Researcher: The target is a MoaD/ThiS family protein from Nonomuraea africana.

Target sequence: MNEAPRSRPPGEQAFTRNIFVNEPAQWNGIDCEVAMSTGKVRYWAAAKEAAGVAEEIFEADTLGDLMTKITADRDELARVVRRSSFLVNGDPVGKREHSAVSLPEGAVVEILPPFAGG

Starting binder: DRYKEMLKIAKKAGAEQLLIEFVRMARRNLSEKEYDEIVEELYDVLINMPPEYKEIVVRLLKKFIERVEELKRANQ

A model of the two together, with the target as the first chain:
């Protein structure tokens, strides 16, 4: 007697591909928190006050993606970030589009609010 | 007068000598175009630095001095 009736419905995943299975690329995703590209964001002055921490670990591919992630559900931080300058590994971002600024593995991003509201 | 504004920021950060060294090295070692570009880049990030950003001001100035040295070597 065996469990032949347990055919593998695709729905076991509510899923994607597989991946299925296949695709493993998918969902042992737990390991992603160790193997993924990560970095650190540091908050200065008003950004630190708004974030409630001086720094935190992030996973993001671009500065734009990072900005979206850190400001989700953080309205005060979003207001501060919108007026802030940024450094990536010590280099100023300047006027570049945030979505065009790639974050390499281990990047340190610093968020620098203006001093006098300027 | 960008230089005066940057000098004020550097003084408040305790980094006046680093700014002076940066400008001296840049004037001596870079073309006029390279100098204008690197100074503008530094100015754009420093113009709104409050005094509590002392650590960042120091790191930026040291990094910009290193960039002058790199540009100097590239021009050899």
């Amino acid at each position: 007697m065996n469990e032949a009736p347990r055919s593998r419905p695709p729905g076991e995943q509510a899923f994607t591909r597989n991946i299925f299975v296949n695709e493993p690329a998918q969902w042992n995703g737990i390991d992603c928190e160790v193997a993924m590209s990560t970095g650190k964001v540091r908050y200065w002055a008003a950004a630190k006050e708004a974030a409630g921490v001086a720094e935190e670990i992030f996973e993001a591919d671009t500065l734009g993606d990072l900005m979206t992630k850190i400001t989700a559900d953080r309205d005060e931080l979003a207001r501060v970030v919108r007026r802030s300058s940024f450094l990536v590994n010590g280099d100023p971002v300047g006027k570049r589009e945030h979505s065009a600024v790639s974050l390499p593995e281990g990047a340190v991003v610093e968020i620098l609010p203006p001093f006098a509201g300027g | 007068d960008r230089y005066k504004e940057m000098l004020k920021i550097a003084k408040k950060a305790g980094a006046e000598q680093l700014l002076i060294e940066f400008v001296r090295m840049a004037r001596r070692n870079l073309s006029e175009k390279e100098y204008d570009e690197i100074v503008e880049e530094l100015y754009d990030v420093l113009i709104n630095m409050p005094p509590e950003y002392k650590e960042i001001v120091v790191r930026l100035l040291k990094k910009f001095i290193e960039r002058v040295e790199e540009l100097k070597r590239a021009n050899q």

Modeller: All structures and binding outcomes here are computed, not measured.

Researcher: What's K63R, in the binder's fourth helix, likely to do to binding?

Modeller: Likely enhance it. Lysine forms a salt bridge with target D91, rests against G90 and hydrogen-bonds to the backbone of N89. Arginine, also positive, keeps only the salt bridge, so the contacts don't explain the gain. K63R carries forward.

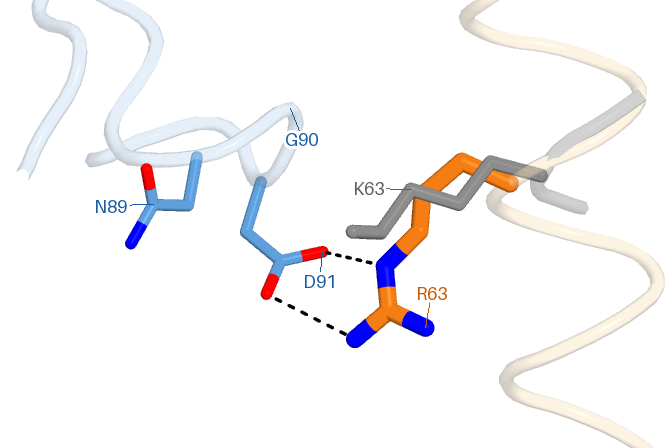
K63R beside target N89, G90 and D91, with the old side chain gray, the new one orange and target residues blue. Each close-up shows one of several predicted models, with close polar atoms joined by dashes; only those that persist from model to model count as bonds in the text.

Researcher: What is the expected outcome of P51I, in the loop before that helix, with R63L?

Modeller: Probably much weaker binding. Binder P51 has no lasting target contact, but R63 pairs with target D91, which uncharged leucine cannot do. That may be the cost, though the variant has no reliable placement and neither substitution is isolated.

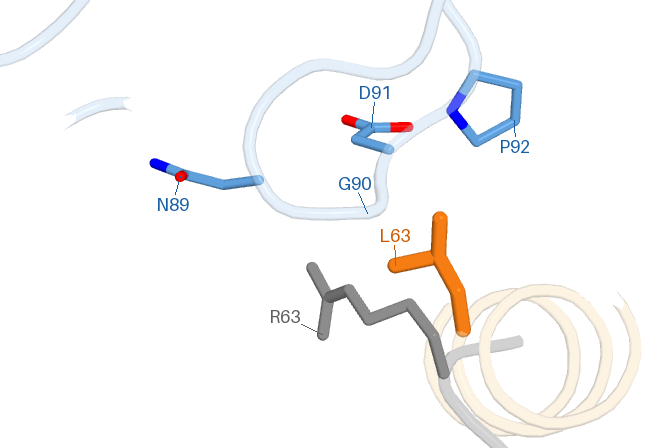
R63L near target N89, G90, D91 and P92.

Researcher: Would Y53R in the loop, with R67Y in helix four, be predicted to bind less well than the best design so far?

Modeller: Yes, far less well. Binder Y53 lies against target W44 and A45, while binder R67 forms another salt bridge with target D91. The new binding geometry is uncertain; losing either the aromatic packing or the charge pair could be responsible.

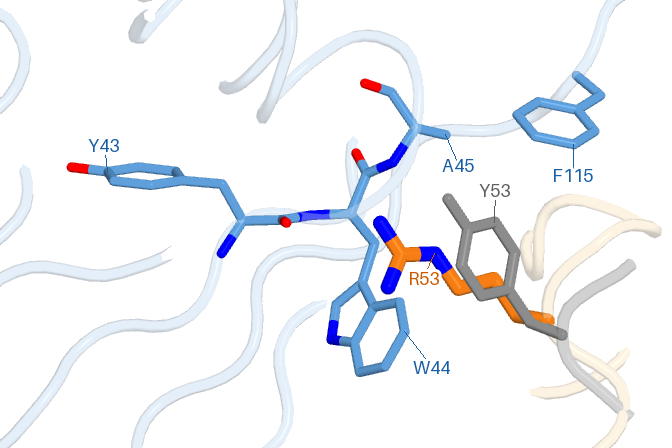
Y53R overlaid on the earlier pose, with target Y43, W44, A45 and F115.

Researcher: What's R67Y likely to do alongside the loop substitution P50N?

Modeller: Likely diminish binding sharply. Binder P50 sits against target F115, a ring that polar asparagine may suit poorly, and tyrosine again removes a charge facing target D91. The variant finds no convincing position, and either substitution could be at fault.

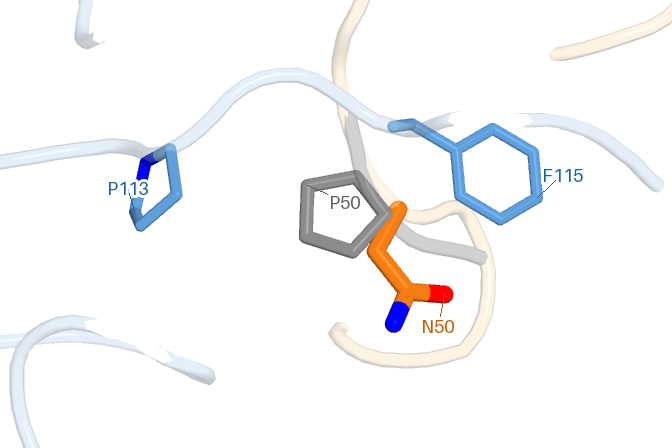
P50N with target P113 and F115.

Researcher: What outcome is expected from M49P alone, in the same loop?

Modeller: Probably greatly diminished binding. Methionine only grazes target L112, yet with proline the binder cannot be placed reliably. Proline restricts the backbone and lacks an amide hydrogen, so it may distort the loop.

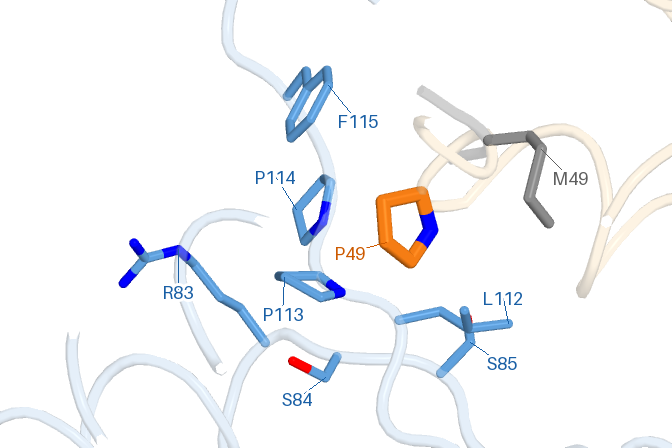
M49P overlaid on the earlier pose, with target R83, S84, S85 and L112 through F115.

Researcher: Would E52D in the loop, plus R63P, lower predicted binding?

Modeller: Yes, greatly. Binder E52 touches target F115, and aspartate has less reach. Proline gives up the charge that pairs with target D91 and may disrupt helix four. Both explanations are inferences, since no dependable complex emerges.

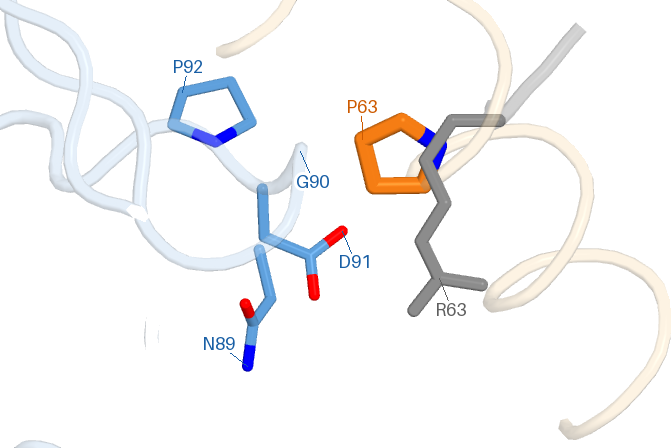
R63P overlaid on the earlier pose, with target N89, G90, D91 and P92.

Researcher: What are N48S in helix three and L60F in helix four likely to do?

Modeller: Likely weaken binding substantially. Binder N48 just brushes target P114 and F115, while binder L60 nestles against target P92. Phenylalanine may be too bulky there, but the variant's placement is unclear and the two effects aren't separated.

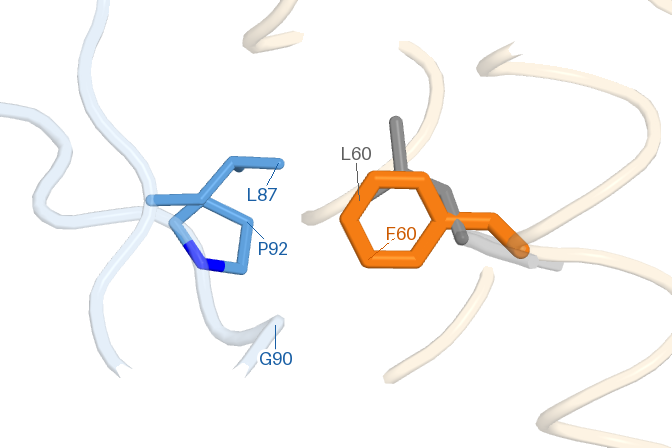
L60F with target L87, G90 and P92.

Researcher: What is the expected outcome of F64D, also in helix four?

Modeller: Probably far weaker binding. Phenylalanine lies against target P92, and with aspartate there is no trustworthy arrangement. Aromatic rings pair well with proline, whereas a small, charged side chain probably fits this nonpolar contact badly.

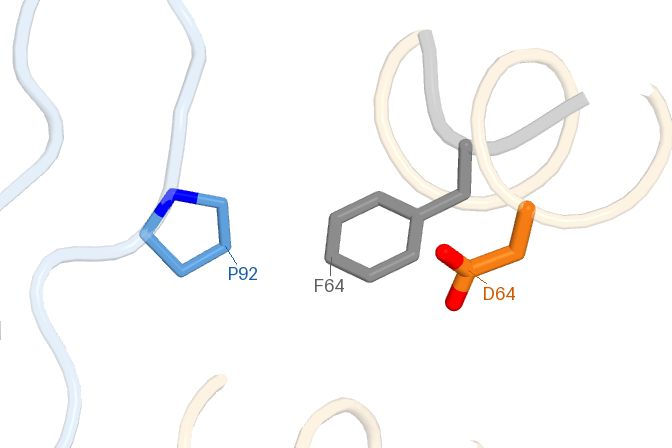
F64D beside target P92.

Researcher: Would Y53S, with I56Q in helix four, be expected to bind less well?

Modeller: Yes, much less well. The binder's tyrosine contacts target W44 and A45, and its isoleucine contacts target W44 and L112. Polar replacements plausibly strip away the hydrophobic packing, although their own contacts can't be assigned.

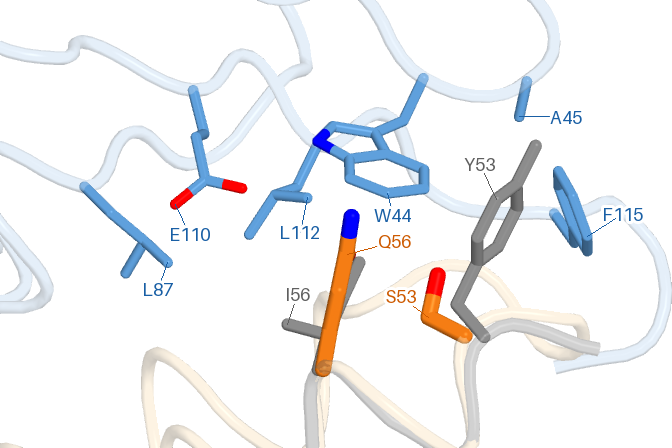
I56Q and Y53S overlaid on the earlier pose, with target residues including W44, A45 and L112.

Researcher: What's E52D likely to do with E55K in helix four?

Modeller: Likely reduce binding greatly. Binder E52 leans on target F115, and binder E55 skims target W44. Shortening one and reversing the other's charge leaves the docking uncertain, and those modest contacts don't explain why.

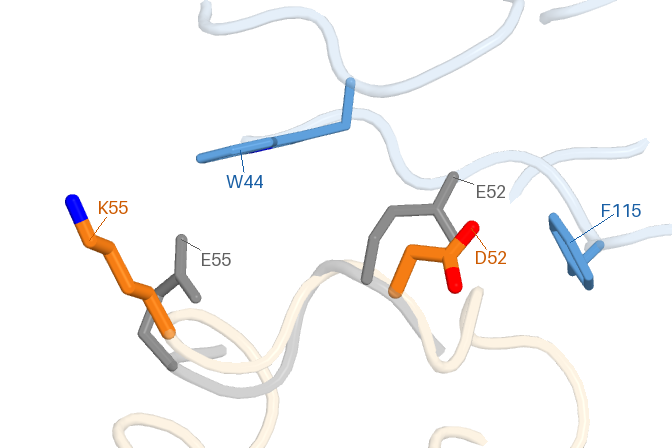
E52D and E55K with target W44 and F115.

Researcher: What is expected from I47K in helix three with L71A in helix four?

Modeller: Probably improved binding. Binder I47 makes glancing contact with target G118, while lysine has no steady partner. Neither leucine nor alanine at binder position 71 has one either, so the contacts offer no explanation. Both substitutions join K63R in the best design so far.

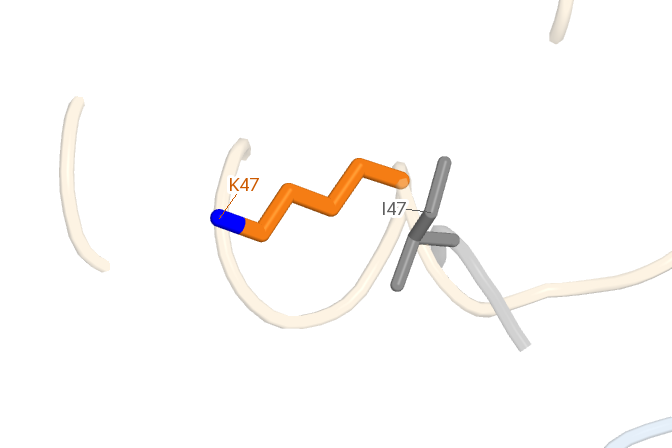
I47K, with no target residue close enough to draw.

Researcher: Would adding N48S and P50V make predicted binding weaker?

Modeller: No, stronger. Binder N48 has no steady contact by now, whereas serine hydrogen-bonds to target S85. Valine extends proline's contact with target F115 to P114 as well. Binder Y53 also gains packing against target P113, though binder E52 leaves target F115. The small hydroxyl and branched nonpolar side chain may together seat the loop better. Both carry forward.

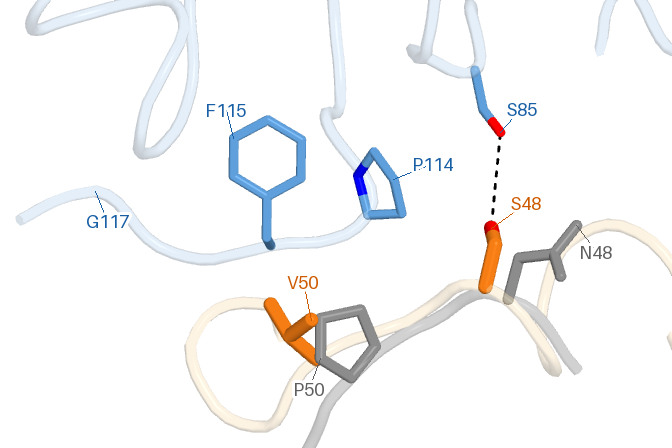
P50V and N48S with target S85, P114, F115 and G117.

Researcher: What are M49I in the loop and R59K in helix four likely to do?

Modeller: Likely diminish binding severely. Isoleucine settles against target L112, which methionine only brushes. But lysine loses arginine's salt bridge to target E110 while staying near the target's positive R42, possibly leaving repulsion uncompensated. Binder Y53 also loses its packing and backbone hydrogen bond with target P113, and binder R67 its bridge to target D91. Neither substitution can be blamed alone.

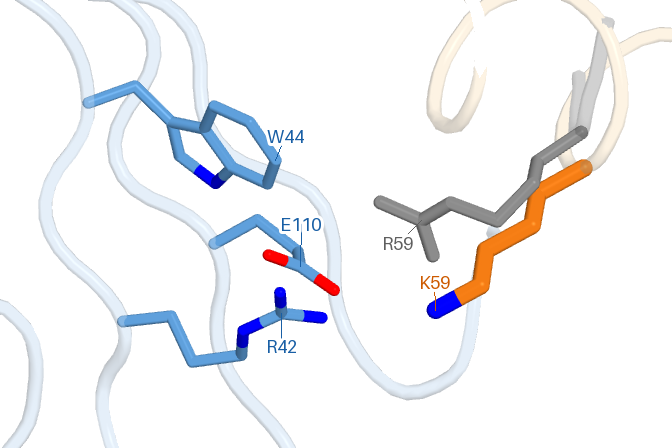
R59K with target R42, W44 and E110.

Researcher: What is the expected outcome of M25L in helix two with the reversion V50P?

Modeller: Probably much weaker binding. Binder position 25 has no stable target contact either way. Proline, like valine, meets target P114 and F115, but binder Y53 stops packing against target P113, which may reflect an altered loop shape.

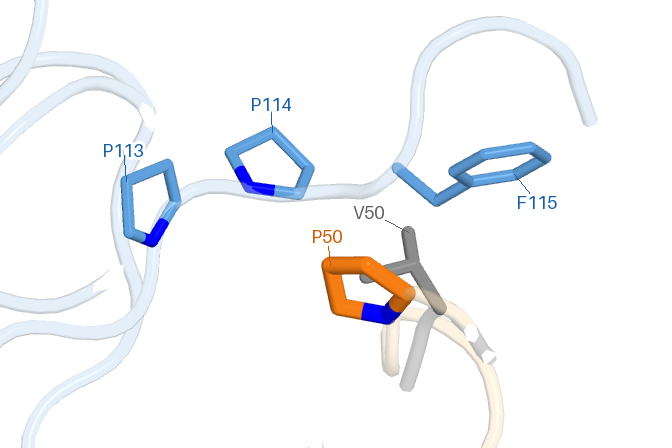
V50P with target P113, P114 and F115.

Researcher: Would V50P with D36K, in helix three, be predicted to bind less well than the best design so far?

Modeller: Yes, far less well. Neither residue at binder position 36 engages the target steadily. Proline keeps target F115 but loses P114. Binder S48 also loses its hydrogen bond, Y53 its packing with target P113, and binder R67 its salt bridge, suggesting a wider shift.

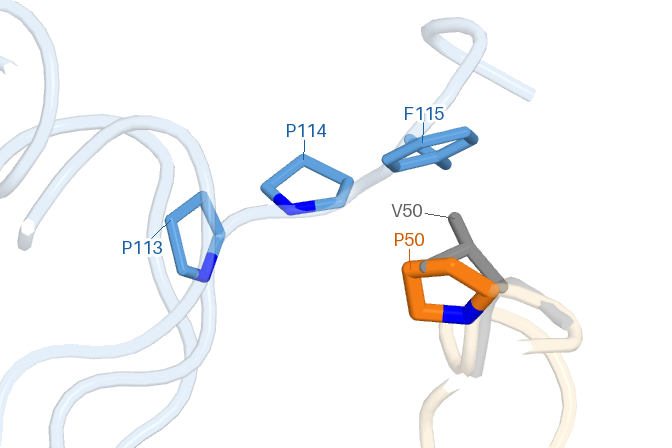
V50P beside target P113, P114 and F115.

Researcher: What's V50P likely to do with E34Q, also in helix three?

Modeller: Likely cut binding sharply. Binder position 34 lacks a steady target partner before and after. Proline again reaches only target F115, and the hydrogen bond to target S85 disappears, as does the tyrosine's packing against target P113.

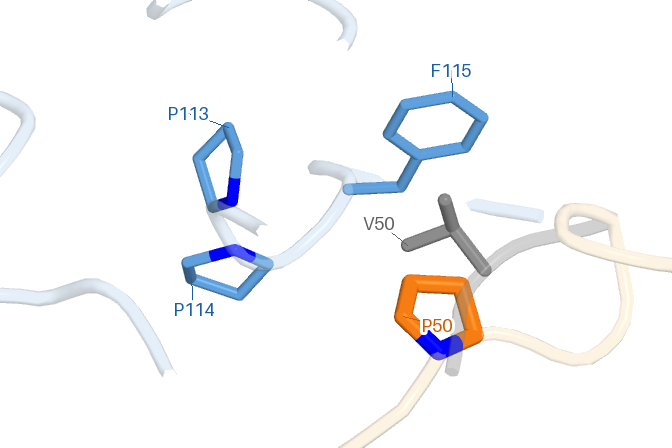
V50P near target P113, P114 and F115.

Researcher: What is expected from V50P with I20K, in helix two?

Modeller: Probably greatly diminished binding. Binder position 20 has no lasting target contact in either form. Proline at 50 gives up target P114, and binder R67 loses target D91, although binder P51 gains target F115. V50P is the likely common cause across these four trials, but it never appears alone, and no single lost contact explains them all.

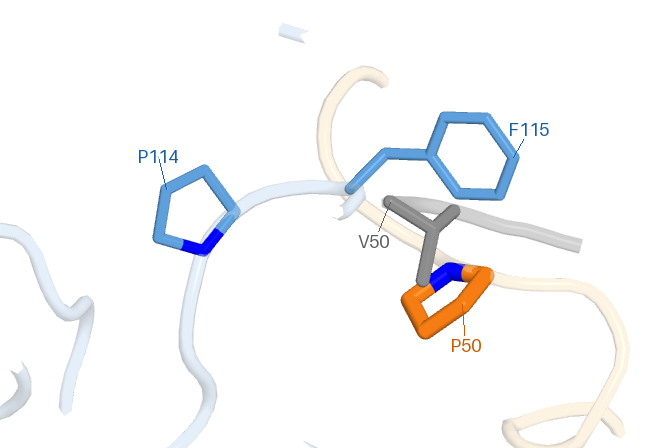
V50P with target P114 and F115.

Researcher: Which design is best overall?

Modeller: The one carrying I47K, N48S, P50V, K63R and L71A. It is predicted to bind far better than the start, with a confidently modelled interface.

Final binder: DRYKEMLKIAKKAGAEQLLIEFVRMARRNLSEKEYDEIVEELYDVLKSMVPEYKEIVVRLLKRFIERVEEAKRANQ

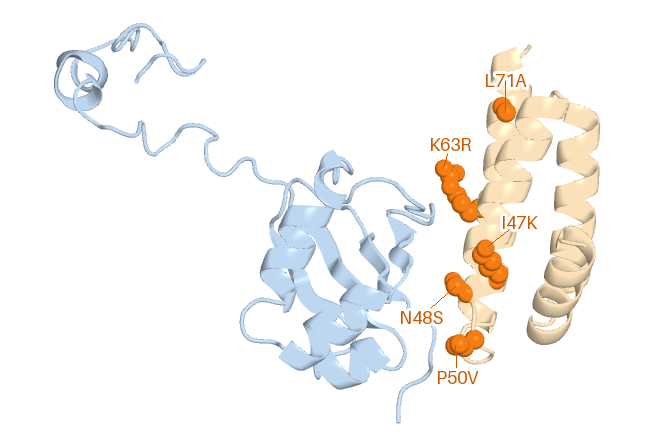
The final complex, target pale blue and binder pale orange, with side chains that differ from the start as orange spheres.

Researcher: What does this target want from a binder?

Modeller: The predictions favor nonpolar packing supported by salt bridges. Binder Y53 and I56 cover target W44 and L112, with the tyrosine also hydrogen-bonding to the backbone of target P113. Binder V45, L60 and F64 gather around target P92. Arginines at binder positions 63 and 67 pair with target D91, and binder R59 with target E110. Serine at binder position 48 and valine at 50 are favored as a pair, reaching target S85, P114 and F115.

They disfavor proline at binder position 49 and aspartate at 64. With less certainty, because the substitutions come in pairs, they also argue against restoring proline at 50, replacing those arginines, enlarging L60, or trading Y53 and I56 for more polar side chains.